The target is a Uma2 family endonuclease from a Deltaproteobacteria bacterium.

Target sequence: MTSPAGDPVNVPPGLYVPTADGRIVMSGLDWAGYQSLLALRGERSRPRLAYLDGAVELMSPSYGHETTGYHIGQVLVFYCLEVGIEISGHKSWTLNKQDDEAGAEPDECFIFGDHERSEHGWPDLVIEVSWTRGGIDKLEIYRRLGIPEVWFWEADALRVYVLRGGAYELQAQSQWVPDLDLPWLLGLTKLPTLNAIRDAVRVKLAR

Starting minibinder: NSIKEEIQRFEDVIKYLDKQIDDSEDPDVVFLLSLEPLILKLLLKRAKKSDDDEEKRKILKQMEDVQQFFYNLIEEVR

Computed backbone of the complex, before any changes:
């Protein structure tokens, strides 16, 4: 919790956790303006930038936002390793195309199969965490960029969007990991350690 | 405050931020603060060009939100 003046609240010893994302959306910026902001931000992780049709979003993710995205990605990776699905994880990727007037920096990105990483440029799966409502339409950004599948987390639920015929269709299961039980995956993101998550994945799959 | 007074205030804020960037001893703060005056300059240019007082007020409010965003971000980095 923060005050309007920006002073942090006094948090009990051992835990300081920002509870909401910082977010600003501006309109009236062209592609060059968006590129200038990316250049000034440089290699730092914050603020994250997104762009769609002259609107720029700056976002500073909360601890809960980042932790949620990270844990979803870790359960996915452990599952893929245990069932033998080839997966490559990528750190935050700035995905943008000027001709599409769109760009974003997703929470997590993955490539499936035996792909040559440096030569493809685009992930097969993007994971987005909507921890605090608002912001520009990330799903439209990814549609224009041709991302085959997007997982959207919101309100402790995970929606899977698959790109078909130029539009996203909500699906009950992933095309990449069709046997993965997504409610089960979300349950595992609540476990306290990566070892606990790995062990839970192994227990599930031994049955 | 009137729209004219708020525009002048943000012109002064931008000048002050540009000067503060040169004088700061915290490179992480200086780096993040470089974004704020750029964004404020872009928004202020739009506010000055508008003929619609409602639009000007919306832009000026957005500029206040930009100030708060960077204030909070800098506090989180420290």
């Amino acid at each position: 919790m923060t005050s309007p003046a920006g002073d942090p609240v006094n948090v009990p010893p051992g835990l300081y956790v920002p509870t909401a994302d910082g977010r600003i959306v501006m309109s009236g910026l062209d592609w060059a303006g968006y590129q200038s902001l990316l250049a000034l931000r440089g290699e730092r992780s914050r603020p994250r930038l997104a762009y769609l049709d002259g609107a720029v979003e700056l976002m500073s993710p909360s601890y809960g936002h980042e932790t949620t995205g990270y844990h979803i990605g870790q359960v996915l990776v452990f599952y893929c390793l245990e069932v033998g699905i080839e997966i490559s994880g990528h750190k935050s990727w700035t995905l943008n195309k000027q001709d599409d007037e769109a760009g974003a920096e997703p929470d997590e990105c993955f490539i499936f199969g035996d792909h040559e990483r440096s030569e493809h440029g685009w992930p097969d799966l993007v994971i987005e965490v909507s921890w605090t409502r608002g912001g520009i339409d990330k799903l439209e950004i990814y549609r224009r960029l041709g991302i085959p599948e997007v997982w959207f987390w919101e309100a402790d639920a995970l929606r899977v969007y698959v790109l078909r015929g130029g539009a996203y269709e909500l699906q009950a299961q992933s095309q990449w990991v069709p046997d993965l039980d997504l409610p089960w995956l979300l349950g595992l993101t609540k476990l306290p350690t990566l070892n606990a998550i790995r062990d839970a994945v192994r227990v599930k799959l031994a049955r | 405050n009137s729209i004219k007074e708020e525009i002048q205030r943000f012109e002064d804020v931008i000048k002050y931020l540009d000067k503060q960037i040169d004088d700061s001893e915290d490179p992480d703060v200086v780096f993040l603060l470089s974004l704020e005056p750029l964004i404020l300059k872009l928004l202020l240019k739009r506010a000055k060009k508008s003929d619609d007082d409602e639009e000007k007020r919306k832009i000026l409010k957005q500029m206040e939100d930009v100030q708060q965003f960077f204030y909070n971000l800098i506090e989180e980095v420290r």

All structures here, and all verdicts on whether an edit helps, hurts or leaves binding alone, are computed rather than measured.

## Candidate 1: Val66Ala/Phe69Ala

Val66Ala/Phe69Ala trims two side chains on the binder's third helix, and the model finds the result far less likely to bind than the starting design, our first reference.

In the reference, the binder's Phe69 rests against the target's Gly22, Arg23, Ile24, Pro47, Leu58, Met59 and Ser60, a patch made mostly of strand residues. The binder's Val66 only grazes the target's Ile24 and Met26. With both cut to alanine, the model cannot place the binder reliably. Losing the well-surrounded ring is the likelier cause, though this pair cannot separate the two effects. Neither edit is kept.

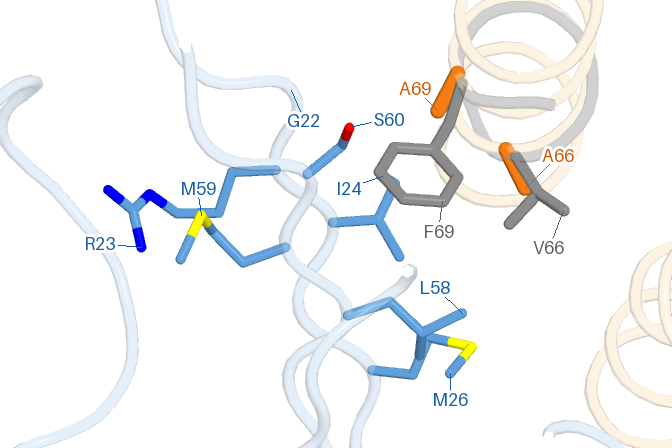
Val66Ala/Phe69Ala, with old side chains in gray, new ones in orange and target residues in blue, including Ile24, Met26 and Leu58. Only one of the repeated predictions is pictured each time, with dashes for its possible hydrogen bonds; a bond that most other predictions lack is treated as absent in the text.

## Candidate 2: Phe69Leu

With Phe69Leu alone, the binder is less likely to bind, by the model. Leucine keeps the position hydrophobic, but it is smaller than phenylalanine and has no flat aromatic face. The ring reaches from the target's Gly22 to Ile24 stretch across to its Leu58 to Ser60 stretch, whereas the leucine version finds no dependable docking position. This suggests that the patch needs a particular shape as well as a greasy partner. Phe69 stays.

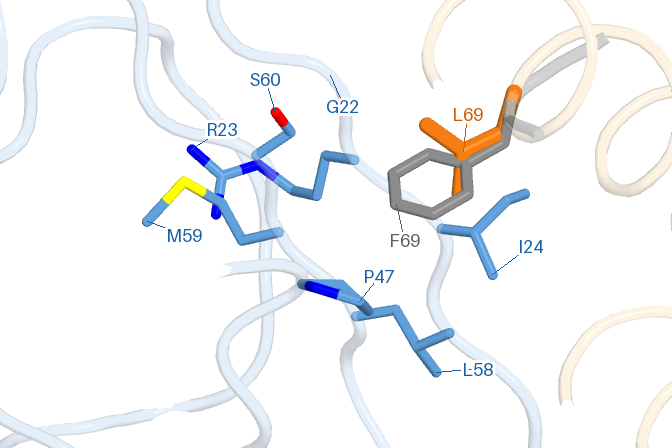
Phe69Leu laid onto the reference pose, among target residues including Ile24, Pro47 and Leu58.

## Candidate 3: Asn72Ser

Asn72Ser, also on the third helix, leaves the design about as likely to bind as the reference in the model's view. Neither asparagine nor serine keeps up a contact with the target, so exchanging one small polar group for another plausibly matters little. Elsewhere, the binder's Phe31 picks up the target's Pro47, while its Gln62 stops leaning on the target's Met26. The reference is unchanged.

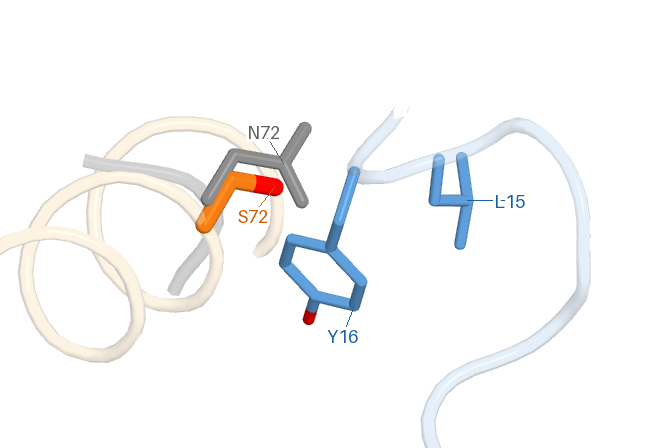
Asn72Ser, shown with the target's Leu15 and Tyr16.

## Candidate 4: Phe31Leu/Phe69Val

Phe31Leu/Phe69Val replaces two aromatic rings with smaller branched side chains, and predicted binding becomes much less likely. Phe31, on the binder's second helix, normally lies against the target's Arg41 and Arg44, whose long side chains and flat charged tips make good partners for a ring. Valine at binder position 69 has even less reach than leucine.

No trustworthy complex emerges, so there are no new contacts to read. Since shrinking Phe69 already hurts on its own, we cannot tell what Phe31Leu costs. Both edits are dropped.

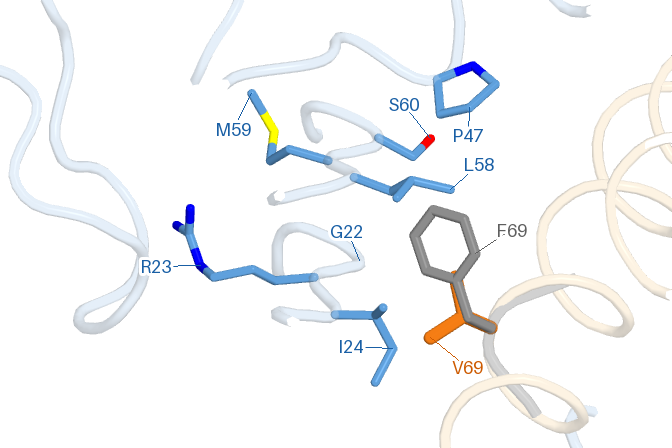
The Phe69Val edit laid onto the reference pose, with target residues including Ile24, Pro47 and Leu58.

## Candidate 5: Gln62Tyr

Gln62Tyr gives a design that the model rates more likely to bind. The original glutamine, on the third helix, hydrogen bonds to the backbone of the target's Val25 and touches Met26 next to it. Tyrosine preserves that hydrogen bond and rests against the target's Ile24. A ring tipped with a hydroxyl may suit this strand because it can meet both the polar backbone and a hydrophobic side chain.

The rest of the interface adjusts too. The backbone of the binder's Pro27 gains a hydrogen bond to the target's Arg44, and its Phe31 reaches the target's Pro47, while its Ile39, Asp65 and Phe70 give up some packing. The benefit may therefore not be purely local. This candidate becomes the reference.

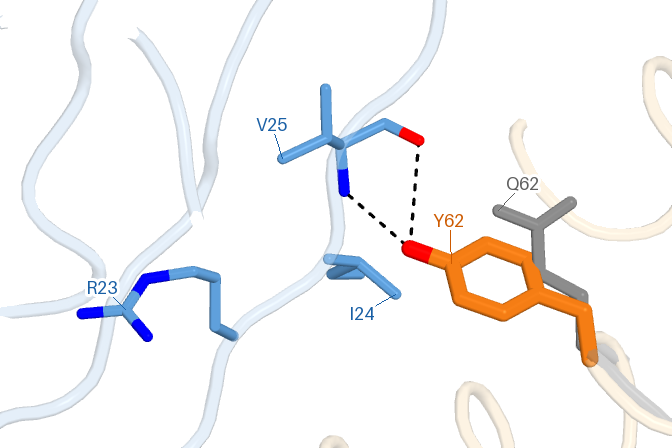
Gln62Tyr beside the target's Arg23, Ile24 and Val25.

## Candidate 6: Glu76Arg

Glu76Arg reverses a charge near the end of the third helix, making the binder less likely to bind according to the model. Glutamate forms a salt bridge with Arg46 in a target loop. The new arginine finds plenty to touch: it lies along the target's Pro18 and Arg46 and hydrogen bonds to Ser60 and the backbone of Pro61. But it also sets a positive charge beside that same Arg46, and trading attraction for repulsion probably outweighs the added contacts. The reference keeps Glu76.

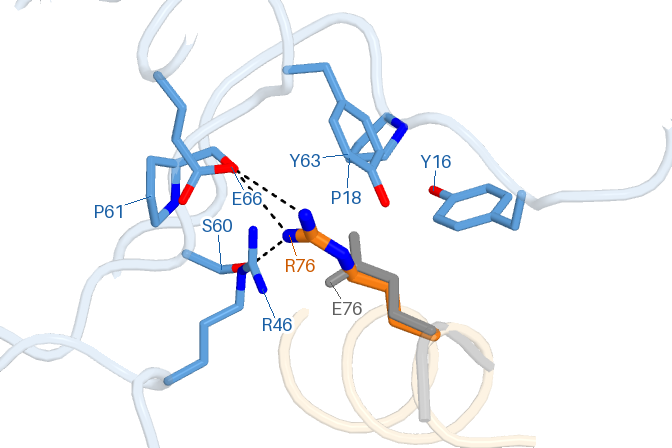
Glu76Arg with nearby target residues, including Pro18, Arg46, Ser60 and Pro61.

## Candidate 7: Phe69Trp

Phe69Trp enlarges the aromatic ring, and by the model the candidate is far less likely to bind. Tryptophan covers most of the same target patch and even adds a hydrogen bond to the backbone of Gly22, though it no longer meets Met59. Farther off, the binder's Leu73 comes away from the target's Pro47, and its Pro27 loses the hydrogen bond to the target's Arg44.

One reading is that the bulkier ring fits only by unsettling its neighbours. With smaller and larger replacements both faring poorly, the site appears matched to phenylalanine, which is retained.

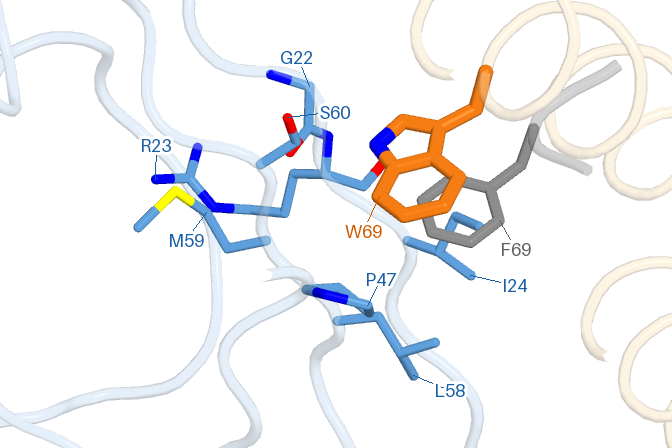
Phe69Trp among target residues including Gly22, Ile24, Pro47 and Met59.

## Candidate 8: Met63Gln

After Met63Gln, a swap from a hydrophobic to a polar side chain on the third helix, the model considers binding more likely. Neither residue has a lasting contact with the target. The differences appear elsewhere, as the binder's Ile39 gains packing against the target's Leu58 and its Pro27 loses the backbone hydrogen bond to the target's Arg44. These contacts do not explain the improvement. Gln63 joins Tyr62 in the new reference.

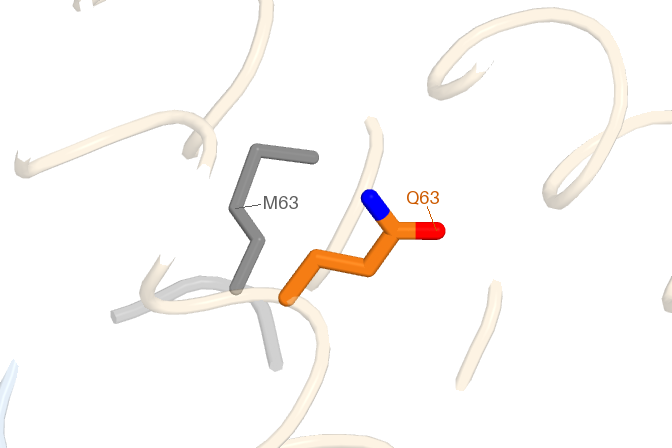
Met63Gln, with no target residue near enough to be drawn.

## Candidate 9: Asp65Ile/Gln68Asp

Asp65Ile/Gln68Asp moves a negative charge one turn along the third helix, and the modelled likelihood of binding falls sharply. In the current reference, the binder's Asp65 just brushes the target's Ile24, and isoleucine makes an equally faint contact with the target's Arg23. Binder position 68 holds no stable contact before or after. So little changes at the interface that the contacts cannot account for the drop, and neither edit can be singled out. Both are discarded.

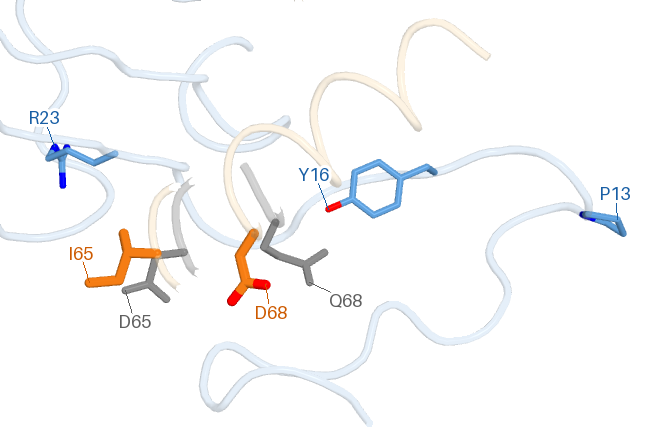
Asp65Ile/Gln68Asp, shown with the target's Pro13, Tyr16 and Arg23.

## Candidate 10: Phe70Tyr

Phe70Tyr adds one hydroxyl group, and the model judges the binder much less likely to bind. The original ring, on the third helix, lightly touches the target's Ile24 and Leu58. Tyrosine has no consistent target contact, and the whole binder shifts: its Lys58 now hydrogen bonds to the target's Ser27, while its Phe31 leaves the target's Pro47.

A polar tip may be hard to accommodate in these hydrophobic surroundings. Light contact evidently does not mean that a position is free to change, and Phe70 remains.

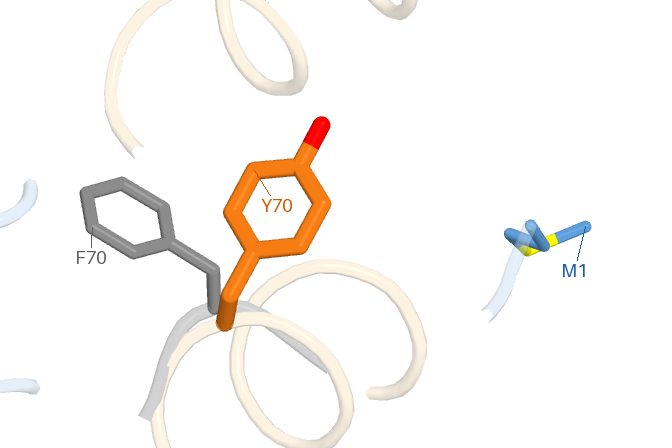
Phe70Tyr, shown with the target's Met1.

## Candidate 11: Lys58Glu

With Lys58Glu, predicted binding is about as likely as before. This third-helix position has no persistent contact with the target as either lysine or glutamate, which may be why it tolerates a charge reversal when position 76 does not. A salt bridge appears between the binder's Arg46 and the target's Asp30, but brings no clear advantage. The edit is not carried forward.

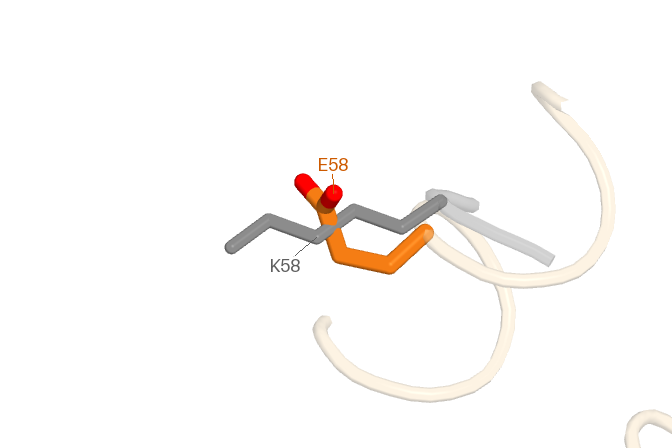
Lys58Glu, with no target residue within drawing range.

## Candidate 12: Ser34Lys/Leu35Met

Ser34Lys/Leu35Met changes two neighbours on the second helix, and the pair is more likely to bind, by the model. In the reference, the binder's Ser34 has no regular partner, and its Leu35 rests on the target's Pro47. Lysine now reaches the target's Leu40, presumably with the hydrocarbon part of its side chain. Methionine keeps Pro47 and extends to Leu37, Leu40 and Arg41 on the target's helix. The backbone hydrogen bond from the binder's Pro27 to the target's Arg44 also returns.

Long, flexible side chains seem to cover this helix more fully, although the credit cannot be divided between the edits. Both enter the reference.

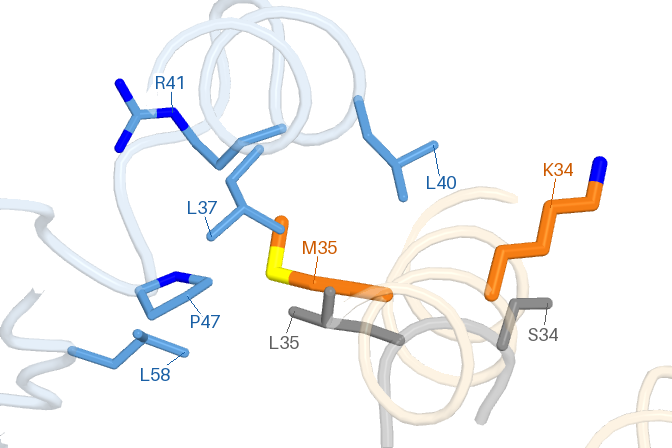
Ser34Lys/Leu35Met with the target's Leu37, Leu40, Arg41, Pro47 and Leu58.

## Candidate 13: Leu32Ile/Phe69Glu

Leu32Ile/Phe69Glu comes out of the model far less likely to bind. On the second helix, isoleucine firms up leucine's marginal contact with the target's Pro47. Glutamate, however, holds only the target's Ile24 out of the whole patch that phenylalanine covers. Among other rearrangements, the binder's Tyr62 loses the packing and hydrogen bond that it has with the target's Ser27 in the current reference.

Putting a charge where a hydrophobic ring sat is the probable cause, given the other results at position 69, but Leu32Ile is not tested alone. The reference stands.

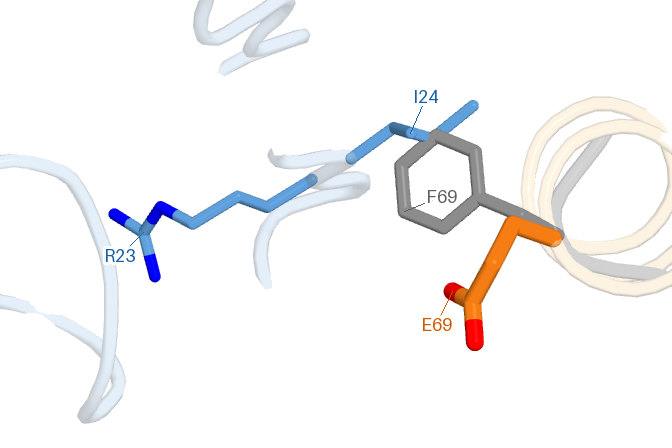
The Phe69Glu edit beside the target's Arg23 and Ile24.

## Candidate 14: Lys34Arg/Asp65Glu

Lys34Arg/Asp65Glu preserves the charge at both positions, and the model sees essentially no change in the likelihood of binding. Arginine leans on the target's Leu40 just as lysine does, and glutamate takes over aspartate's contact with the target's Ile24. Similar chemistry meeting the same partners fits a neutral result. The reference keeps Lys34 and Asp65.

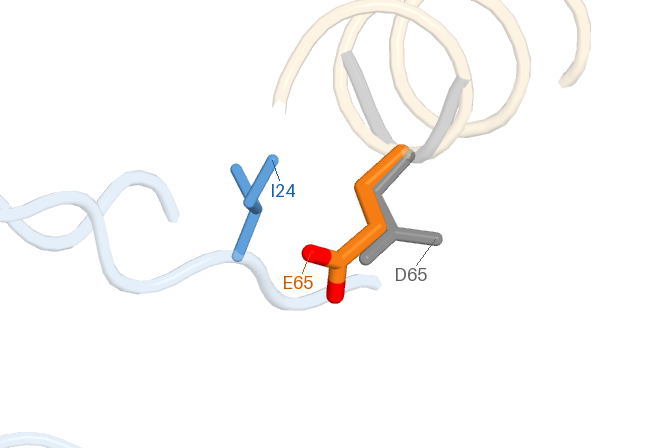
The Asp65Glu edit next to the target's Ile24.

## Candidate 15: Asp18Gln/Phe69Ala

Asp18Gln/Phe69Ala makes binding much less likely in the prediction. Position 18, on the binder's first helix, does not engage the target in either form. Alanine at position 69 reaches only the target's Ile24, giving up the rest of the ring's contacts. The binder's Phe31, Leu38 and Leu73 find new partners, but its Lys34, Asp65 and Leu73 lose old ones. The missing ring is again the most plausible explanation, and neither edit is adopted.

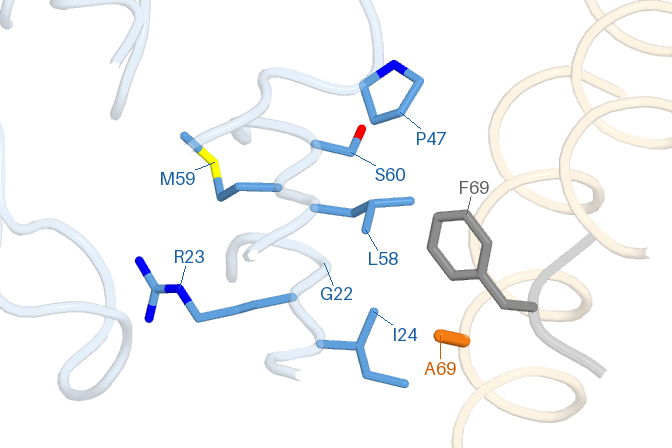
The Phe69Ala edit with target residues including Ile24, Pro47 and Leu58.

## What this target wants from a binder

The best design is candidate 12, which carries Ser34Lys/Leu35Met/Gln62Tyr/Met63Gln. By the model it is far more likely to bind than the starting design, and its interface is predicted with confidence.

Final sequence: NSIKEEIQRFEDVIKYLDKQIDDSEDPDVVFLLKMEPLILKLLLKRAKKSDDDEEKRKILKYQEDVQQFFYNLIEEVR

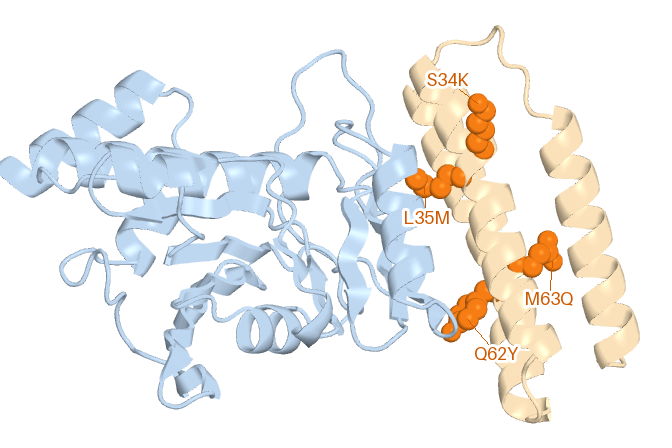
The final complex, with the target in pale blue, the binder in pale orange and the side chains that differ from the start as orange spheres.

Above all, the predictions favor phenylalanine at binder position 69, set against the target patch around Ile24, Pro47 and Leu58. On the same helix, they favor tyrosine at 62, which combines packing with hydrogen bonding along a target strand, at Met26 and Ser27 in the final complex. They also prefer phenylalanine to tyrosine at 70, and a negative charge at 76 opposite the target's Arg46. Glutamine is preferred to methionine at 63, for reasons the contacts leave open.

On the binder's second helix, the favored pairing is lysine at 34 and methionine at 35, long side chains that reach the target helix around Leu40. Arginine appears acceptable at 34 too. The binder's Asp28 and Phe31 meet the target's Arg44, and its Leu38, Ile39, Leu42 and Leu43 extend the hydrophobic face, although none of these is tested individually.

The predictions argue against shrinking, enlarging or charging the binder's Phe69, adding a hydroxyl to its Phe70, placing a positive charge at 76, or combining Asp65Ile with Gln68Asp. They also caution against choosing an edit for its new contacts alone: at positions 69 and 76, an added hydrogen bond does not make up for what looks like a poorer match of shape or charge.